# Minibinder designs against a Eubacteriales replication-relaxation family protein

Target sequence, possibly one domain of the protein: MTERDIKVVEFVKKYKLCNTNQIYNVFFNNVAPTVCNRRLKHLYEYGYIERQKFNGNSYIYFDGKKPAARIIQHDLFITDFIVKLINDGYEIVDFKKSFVLGDIISDAYIRIKKDNMIKNILLEIQLGTHDCISKYKNIKRLVLNNTDWDVLPRLVVVGEVDHKDIQGLKISYFNLNMEGEL

Starting minibinder, 68 residues: QRSPASRFRNRRGGAGSDARRRRRYRLYLLALRLLKSGRGQARLQRVLRAMDRIDEEDEADADAAARQ

Predicted structure:
């Protein structure tokens, strides 16, 4: 057991669902992939994390109950965005999946920190063509009535979605390869 | 999904004792707290070595069971 092993276990518990490449890119990017695979096998074999095969050739890792098959791909994209933020030098101060904000639900809430600046992100993963943006039209009222935040959040949309403007809301667009700008 | 009794179970062919599983979980929580605080590096290394000793005990029990 190493400090890195403890960090890997905490990462899997915090972000709920991870794949090998996500863990590699955060904790093992300076060593051979075989080192990562060996440590993940050890952590699984001694019961620190759970795993199952996904798409026949790779493992996903989680803590506790097996994920529902229908949410696996969607939730792996949430963790891909987390990995992007970490690799861009952000600290993840808080994270919640299926975040309730008044009468709307975001796929995730992410509080990030960099250079003593804190930002709140509402995340939408769109794998289809559904409008996931228009529900935010009353965001100022929702934030005022349901949070103690002192600034409006940034909406991040991951997927191939038509751009829309919401008054008072900054919106950032990423493709499914996490290419985009905050 | 947060059942401590089902977590930290050795899967290498031996169950290990329930007491060892609970001790492993407590040591994990302590290691995580020490790591987050950034204090007590020597204590953190002792906790990590204690976790290794528990894993070695489970391995020894699994090897003994496999010889039967």
């Amino acid at each position: 057991m190493t400090e890195r092993d403890i960090k890997v276990v905490e990462f899997v518990k915090k972000y709920k669902l991870c794949n090998t490449n996500q863990i590699y890119n955060v904790f093992f990017n300076n060593v051979a992939p075989t080192v990562c695979n060996r440590r993940l096998k050890h952590l699984y074999e001694y019961g620190y994390i759970e795993r199952q095969k996904f798409n026949g050739n790779s493992y996903i890792y989680f803590d506790g109950k097996k994920p529902a098959a229908r949410i696996i791909q969607h939730d792996l994209f949430i963790t891909d965005f987390i990995v992007k933020l970490i690799n861009d030098g952000y600290e993840i101060v808080d994270f919640k999946k299926s975040f309730v904000l008044g009468d709307i639900i975001s796929d995730a809430y992410i509080r990030i920190k960099k250079d003593n600046m804190i930002k709140n992100i509402l995340l939408e993963i769109q794998l289809g063509t559904h409008d996931c943006i228009s529900k935010y039209k009353n965001i100022k009222r929702l934030v005022l009535n349901n949070t103690d935040w002192d600034v409006l959040p940034r909406l991040v949309v991951v997927g191939e979605v038509d751009h829309k403007d919401i008054q008072g809301l900054k919106i950032s667009y990423f493709n499914l390869n996490m290419e985009g700008e905050l | 999904q947060r059942s401590p009794a089902s977590r930290f179970r050795n899967r290498r062919g031996g169950a290990g004792s329930d007491a060892r599983r609970r001790r492993r979980y407590r040591l994990y929580l302590l290691a995580l707290r020490l790591l987050k605080s950034g204090r007590g590096q020597a204590r953190l290394q002792r906790v990590l070595r204690a976790m290794d000793r528990i894993d070695e005990e489970d391995e020894a029990d699994a090897d003994a069971a496999a010889r039967q």

The site combines the target's N-terminal residues and first helix, including Met1, Glu3, Ile6 and Val9, with a tyrosine-rich stretch from His42 to Glu50. Two binder helices cover the area around Ile6, while the binder's arginine-rich N-terminal loop runs along target Tyr44 to Glu50.

All structures here are models, and each change's effect on binding is computed rather than measured.

## L32A/L44G

Binder Leu32, in the first helix, rests against target Ile6 and Glu10, and Leu44, in the second, against target Glu3. Shrinking both greatly reduces predicted binding relative to the start. The binder can no longer be placed reliably. Lost packing and a helix loosened by glycine are both plausible causes.

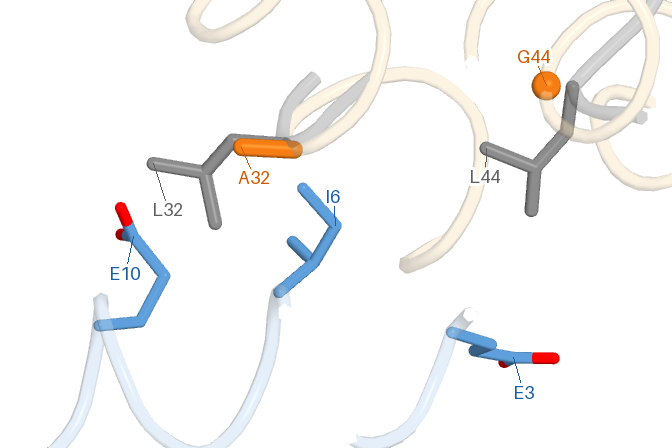
L32A/L44G near target Glu3, Ile6 and Glu10, with old side chains gray, new ones orange and target residues blue. Each close-up shows one of several predicted models, with close polar atoms joined by dashes; the discussion ignores those that don't recur across predictions.

## Q1G/L35E

Binder Gln1 only grazes target Asp63 to Lys65, whereas Leu35, in the first helix, lies across target Glu3, Ile6 and Lys7. The modelled interaction gets much weaker, with no dependable pose. A carboxylate beside target Ile6 and Glu3 is the likelier problem, though neither change is tested alone.

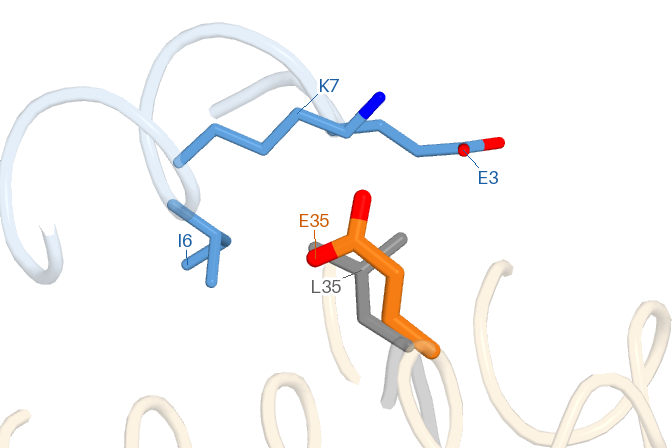
L35E laid onto the earlier pose, with target Glu3, Ile6 and Lys7.

## Y28F/D55E

In the binder's first helix, Tyr28 touches target Ile6, Val9 and Lys13. In the second, Asp55 meets target Tyr46 and hydrogen-bonds to Tyr48. Predicted binding is greatly improved, and this design becomes the running best.

Binder Phe28 stays on target Ile6 and Val9, while Glu55 keeps the aspartate's contacts and adds a hydrogen bond to target His42. Binder Arg24 trades packing on target Tyr48 for a bond to the Tyr46 backbone. Dropping a hydroxyl may suit the nonpolar patch, and the longer acid may reach further, but their contributions cannot be separated.

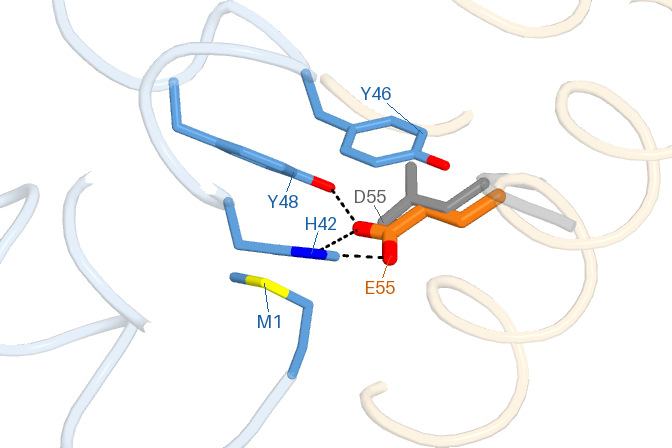
D55E with target Met1, His42, Tyr46 and Tyr48.

## D52E/E55A

On the binder's second helix, Asp52 hydrogen-bonds to the backbone of target Met1, and Glu55 to target His42 and Tyr48. Replacing both reduces predicted binding. Binder Glu52 takes over the bond to target His42 and Ala55 still touches target Tyr46, but the bonds to Met1 and Tyr48 disappear, which probably outweighs the new packing by Glu52.

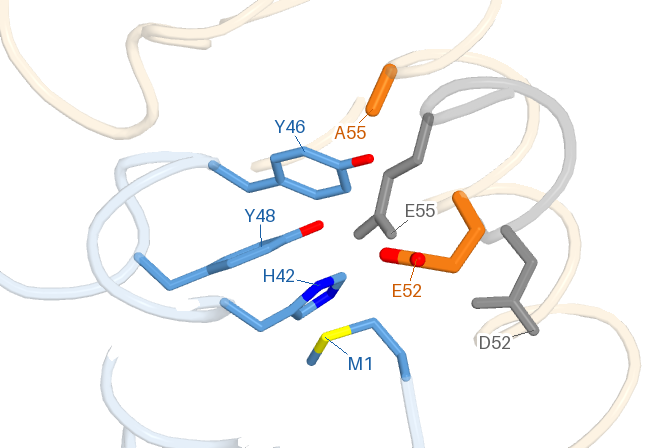
D52E/E55A with target Met1, His42, Tyr46 and Tyr48.

## F8A

Phe8, in the binder's loop, leans on target Tyr48. With alanine here, the modelled interaction gets weaker. Ala8 finds no lasting partner, binder Arg7 loses its salt bridge to target Asp63, and binder Arg9 its backbone bond to target Gly47. The ring appears to anchor the surrounding loop.

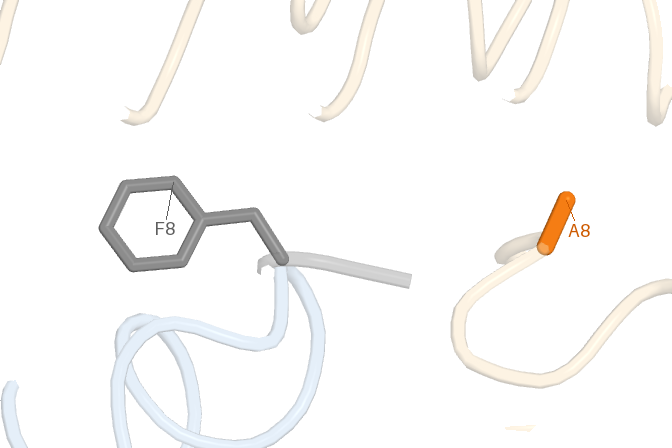
F8A, with the old binder laid onto the new pose.

## A5P

Binder Ala5 sits in the same loop without a stable target contact. Predicted binding is unchanged. Proline makes no contact either, so its backbone restraint seems tolerated, but the change is not kept.

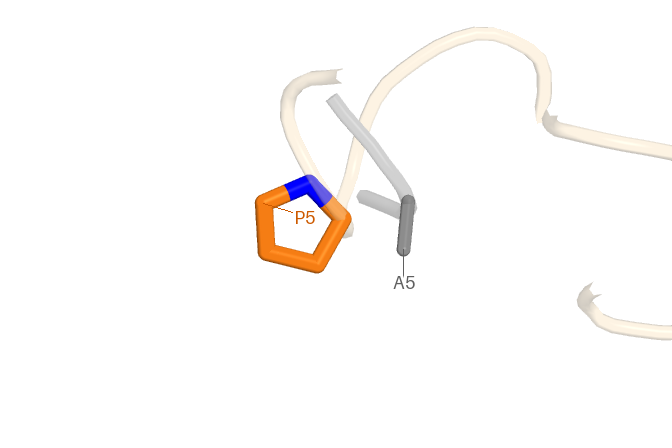
A5P, with no target residue near enough to draw.

## F8A/R11L

Binder Phe8 contacts target Tyr48. Binder Arg11 lies along target Tyr44 and Glu45, bonds to their backbones and forms a salt bridge with Glu50. The double change reduces predicted binding.

Ala8 now touches target Glu45 and Leu11 target Tyr46, while binder Arg12 takes over the links to target Tyr44 and Glu50, suggesting that the loop slips along the site. F8A is already unfavorable alone, so the cost of R11L is unclear.

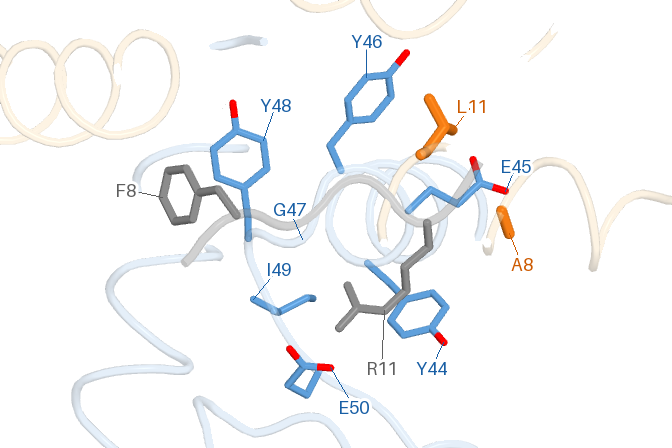
F8A/R11L along target Tyr44 to Glu50.

## N10L/R11H

Binder Asn10 rests on target Tyr46, next to Arg11 and its salt bridge to target Glu50. The modelled interaction weakens. Leu10 makes no lasting contact, His11 bonds to the target backbone from Glu45 to Gly47, and binder Phe8 leaves target Tyr48. Histidine, shorter and mostly neutral, may be a poor substitute for arginine, though N10L could also contribute.

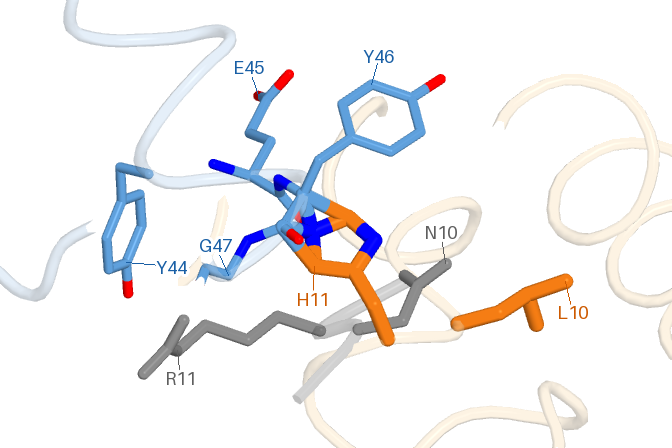
N10L/R11H by target Tyr44 to Gly47, with the old binder laid onto the new pose.

## R12L

Arg12, in the binder's loop, touches target Tyr46 and forms a salt bridge with Glu45. Predicted binding is improved, and R12L joins Y28F/D55E in the running best.

Leu12 touches only target Tyr46. Elsewhere, binder Arg2 gains a salt bridge to target Glu50 and binder Glu55 settles against target Tyr48, although binder Arg9 loses its backbone bond. Nonpolar contact with the tyrosine may be worth more than the old salt bridge.

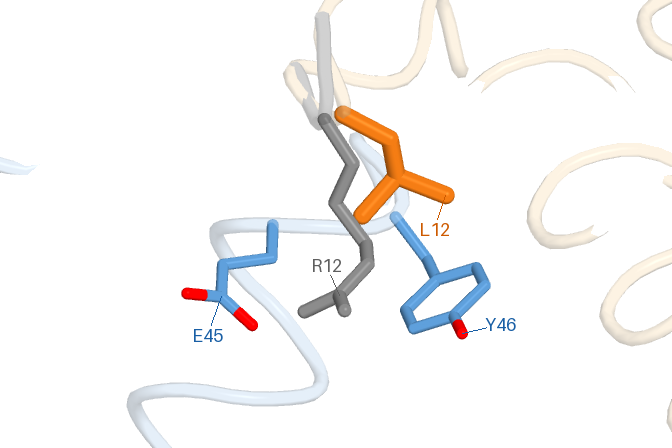
R12L with target Glu45 and Tyr46.

## M51Y

Met51, in the binder's second helix, fits among target Met1, Ile6 and Tyr48. Tyrosine makes the modelled interaction much weaker. It hydrogen-bonds to target Tyr48 but gives up Ile6, and binder Arg2, Asn10 and Arg24 lose contacts too. A rigid ring with a polar tip probably fits this space less well than flexible methionine.

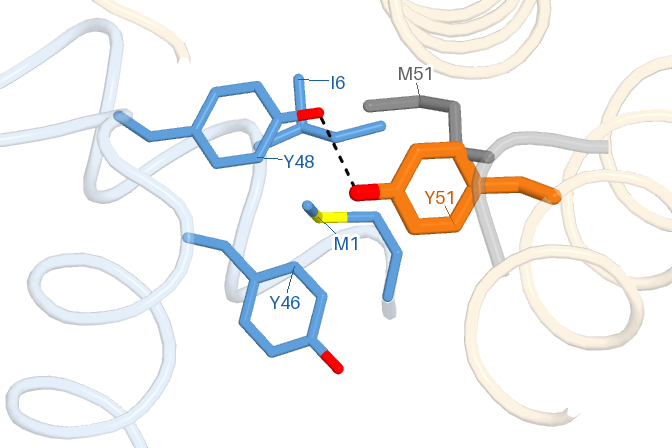
M51Y with target Met1, Ile6, Tyr46 and Tyr48.

## R2K/F8L

In the binder's loop, Arg2 pairs with target Glu50 and touches Gly64, while Phe8 lies on target Tyr48. Predicted binding is sharply reduced. The pose shifts, Lys2 has no stable partner, and Leu8 moves to target Tyr46. As with F8A, losing the ring may unseat the loop, but the lost salt bridge could matter too.

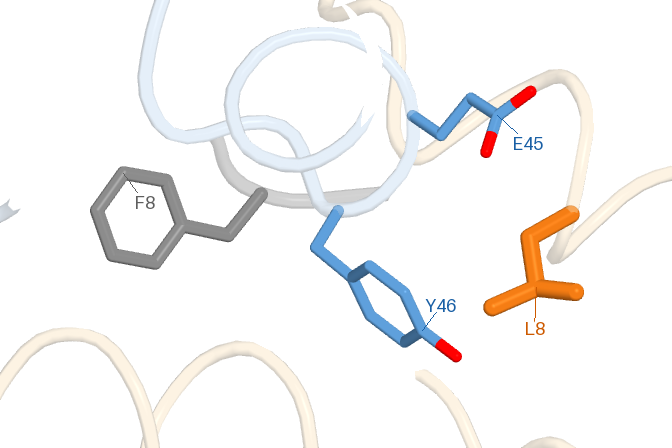
F8L near target Glu45 and Tyr46, with the old binder laid onto the new pose.

## R7L/L35V

Binder Arg7 sits near the like charge of target Lys13, and binder Leu35 covers target Glu3, Ile6 and Lys7. Predicted binding is essentially unchanged, and neither change is kept. Val35 retains those partners and Leu7 has none, while binder Gln41 and Gln45 lose their bonds to target Glu3. Relief of repulsion may offset such losses.

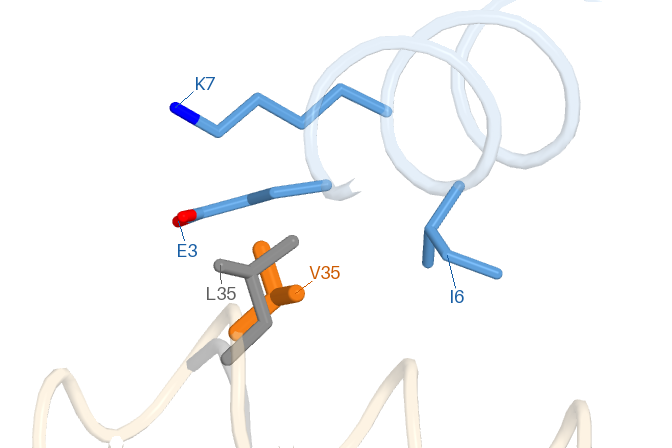
L35V with target Glu3, Ile6 and Lys7.

## S6E/G40D

Binder Ser6 and Gly40 are loop residues with no persistent target contact. The modelled interaction stays about as strong, so the running best stands. Neither acid engages the target, which likely explains why the added charge matters little.

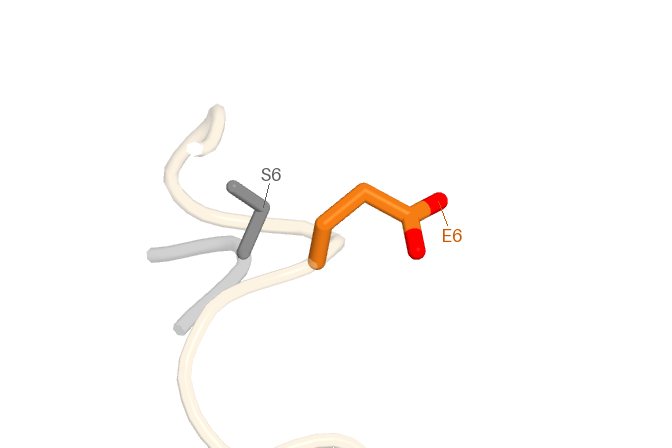
S6E, with no target residue within drawing range.

## A5P with Leu12 present

Binder Ala5 still lacks a target partner in the running best. Proline again leaves predicted binding unchanged and is not carried forward. It makes no contact, and binder Arg2 loses its salt bridge to target Glu50, suggesting that this bridge is dispensable.

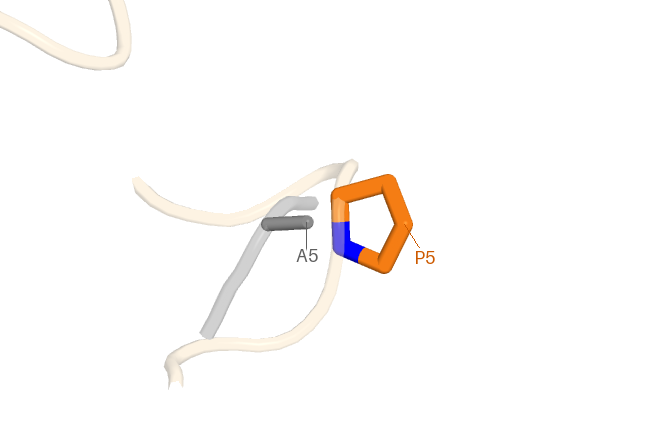
A5P, with no target residue in view.

## A60R

Ala60, in the binder's second helix, does not engage the target. Predicted binding is unchanged, and alanine stays. Arginine finds no partner either, presumably because the position lies outside the interface.

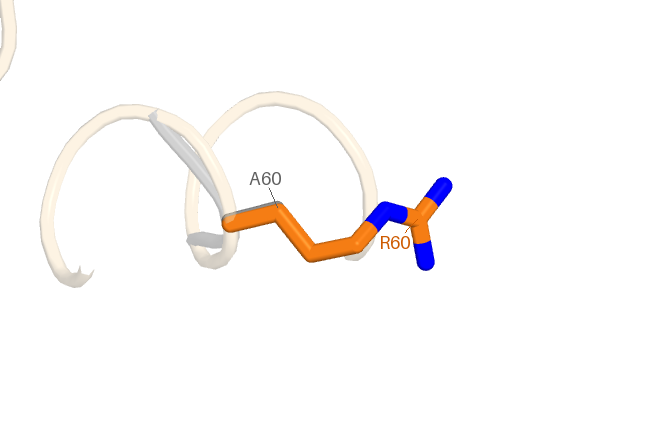
A60R, with no target residue close enough to show.

## R9K

Binder Arg9 only brushes target Tyr46 and Gly47. The modelled interaction holds level, and the change is not adopted. Lysine preserves both the charge and the glancing contact, so it probably alters little.

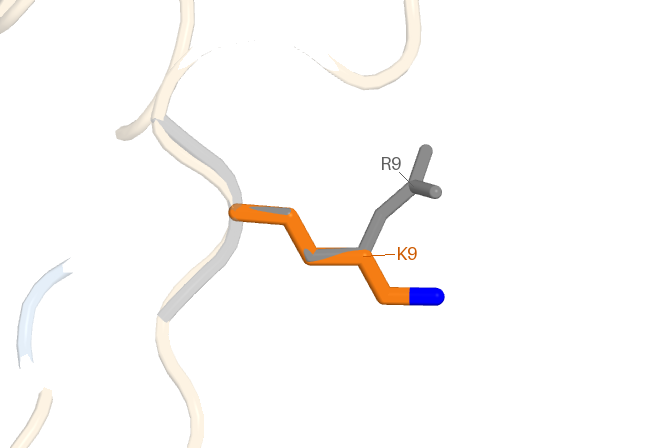
R9K, with no target residue drawn.

## The best design and what the target wants

The best design carries R12L/Y28F/D55E. Its predicted binding is greatly improved over the start, and its interface is modelled with confidence.

Final sequence: QRSPASRFRNRLGGAGSDARRRRRYRLFLLALRLLKSGRGQARLQRVLRAMDRIEEEDEADADAAARQ

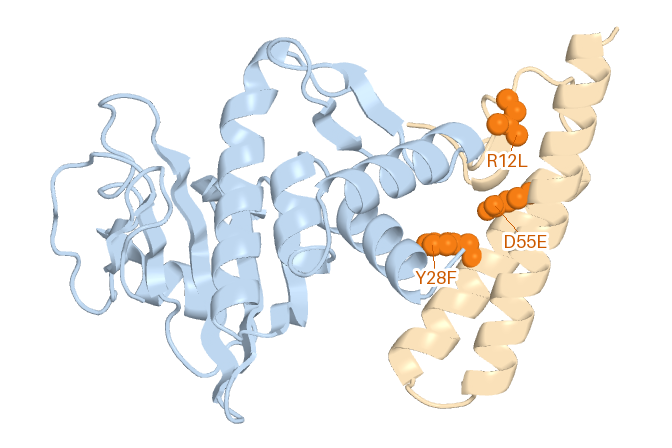
The final complex, with the target pale blue, the binder pale orange and the R12L/Y28F/D55E side chains as orange spheres.

The predictions favor a nonpolar helical face over target Met1, Ile6 and Val9, built from binder Phe28, Ala31, Leu32, Leu35, Leu48 and Met51. Valine appears acceptable at 35. Designs that put an acid there, shrink Leu32 and Leu44 together or place tyrosine at 51 fare much worse.

Beside this face, the models favor binder Asp52 and Glu55, whose carboxylates reach the target's Met1 backbone, His42 and Tyr48. In the binder's loop they favor an aromatic ring at 8 against target Tyr48, leucine at 12 against target Tyr46, and probably arginine at 11 to reach target Glu50, although Arg11 is never changed alone. The substitutions tried at binder positions 5, 6, 9, 40 and 60, which have little or no target contact, offer no predicted gain.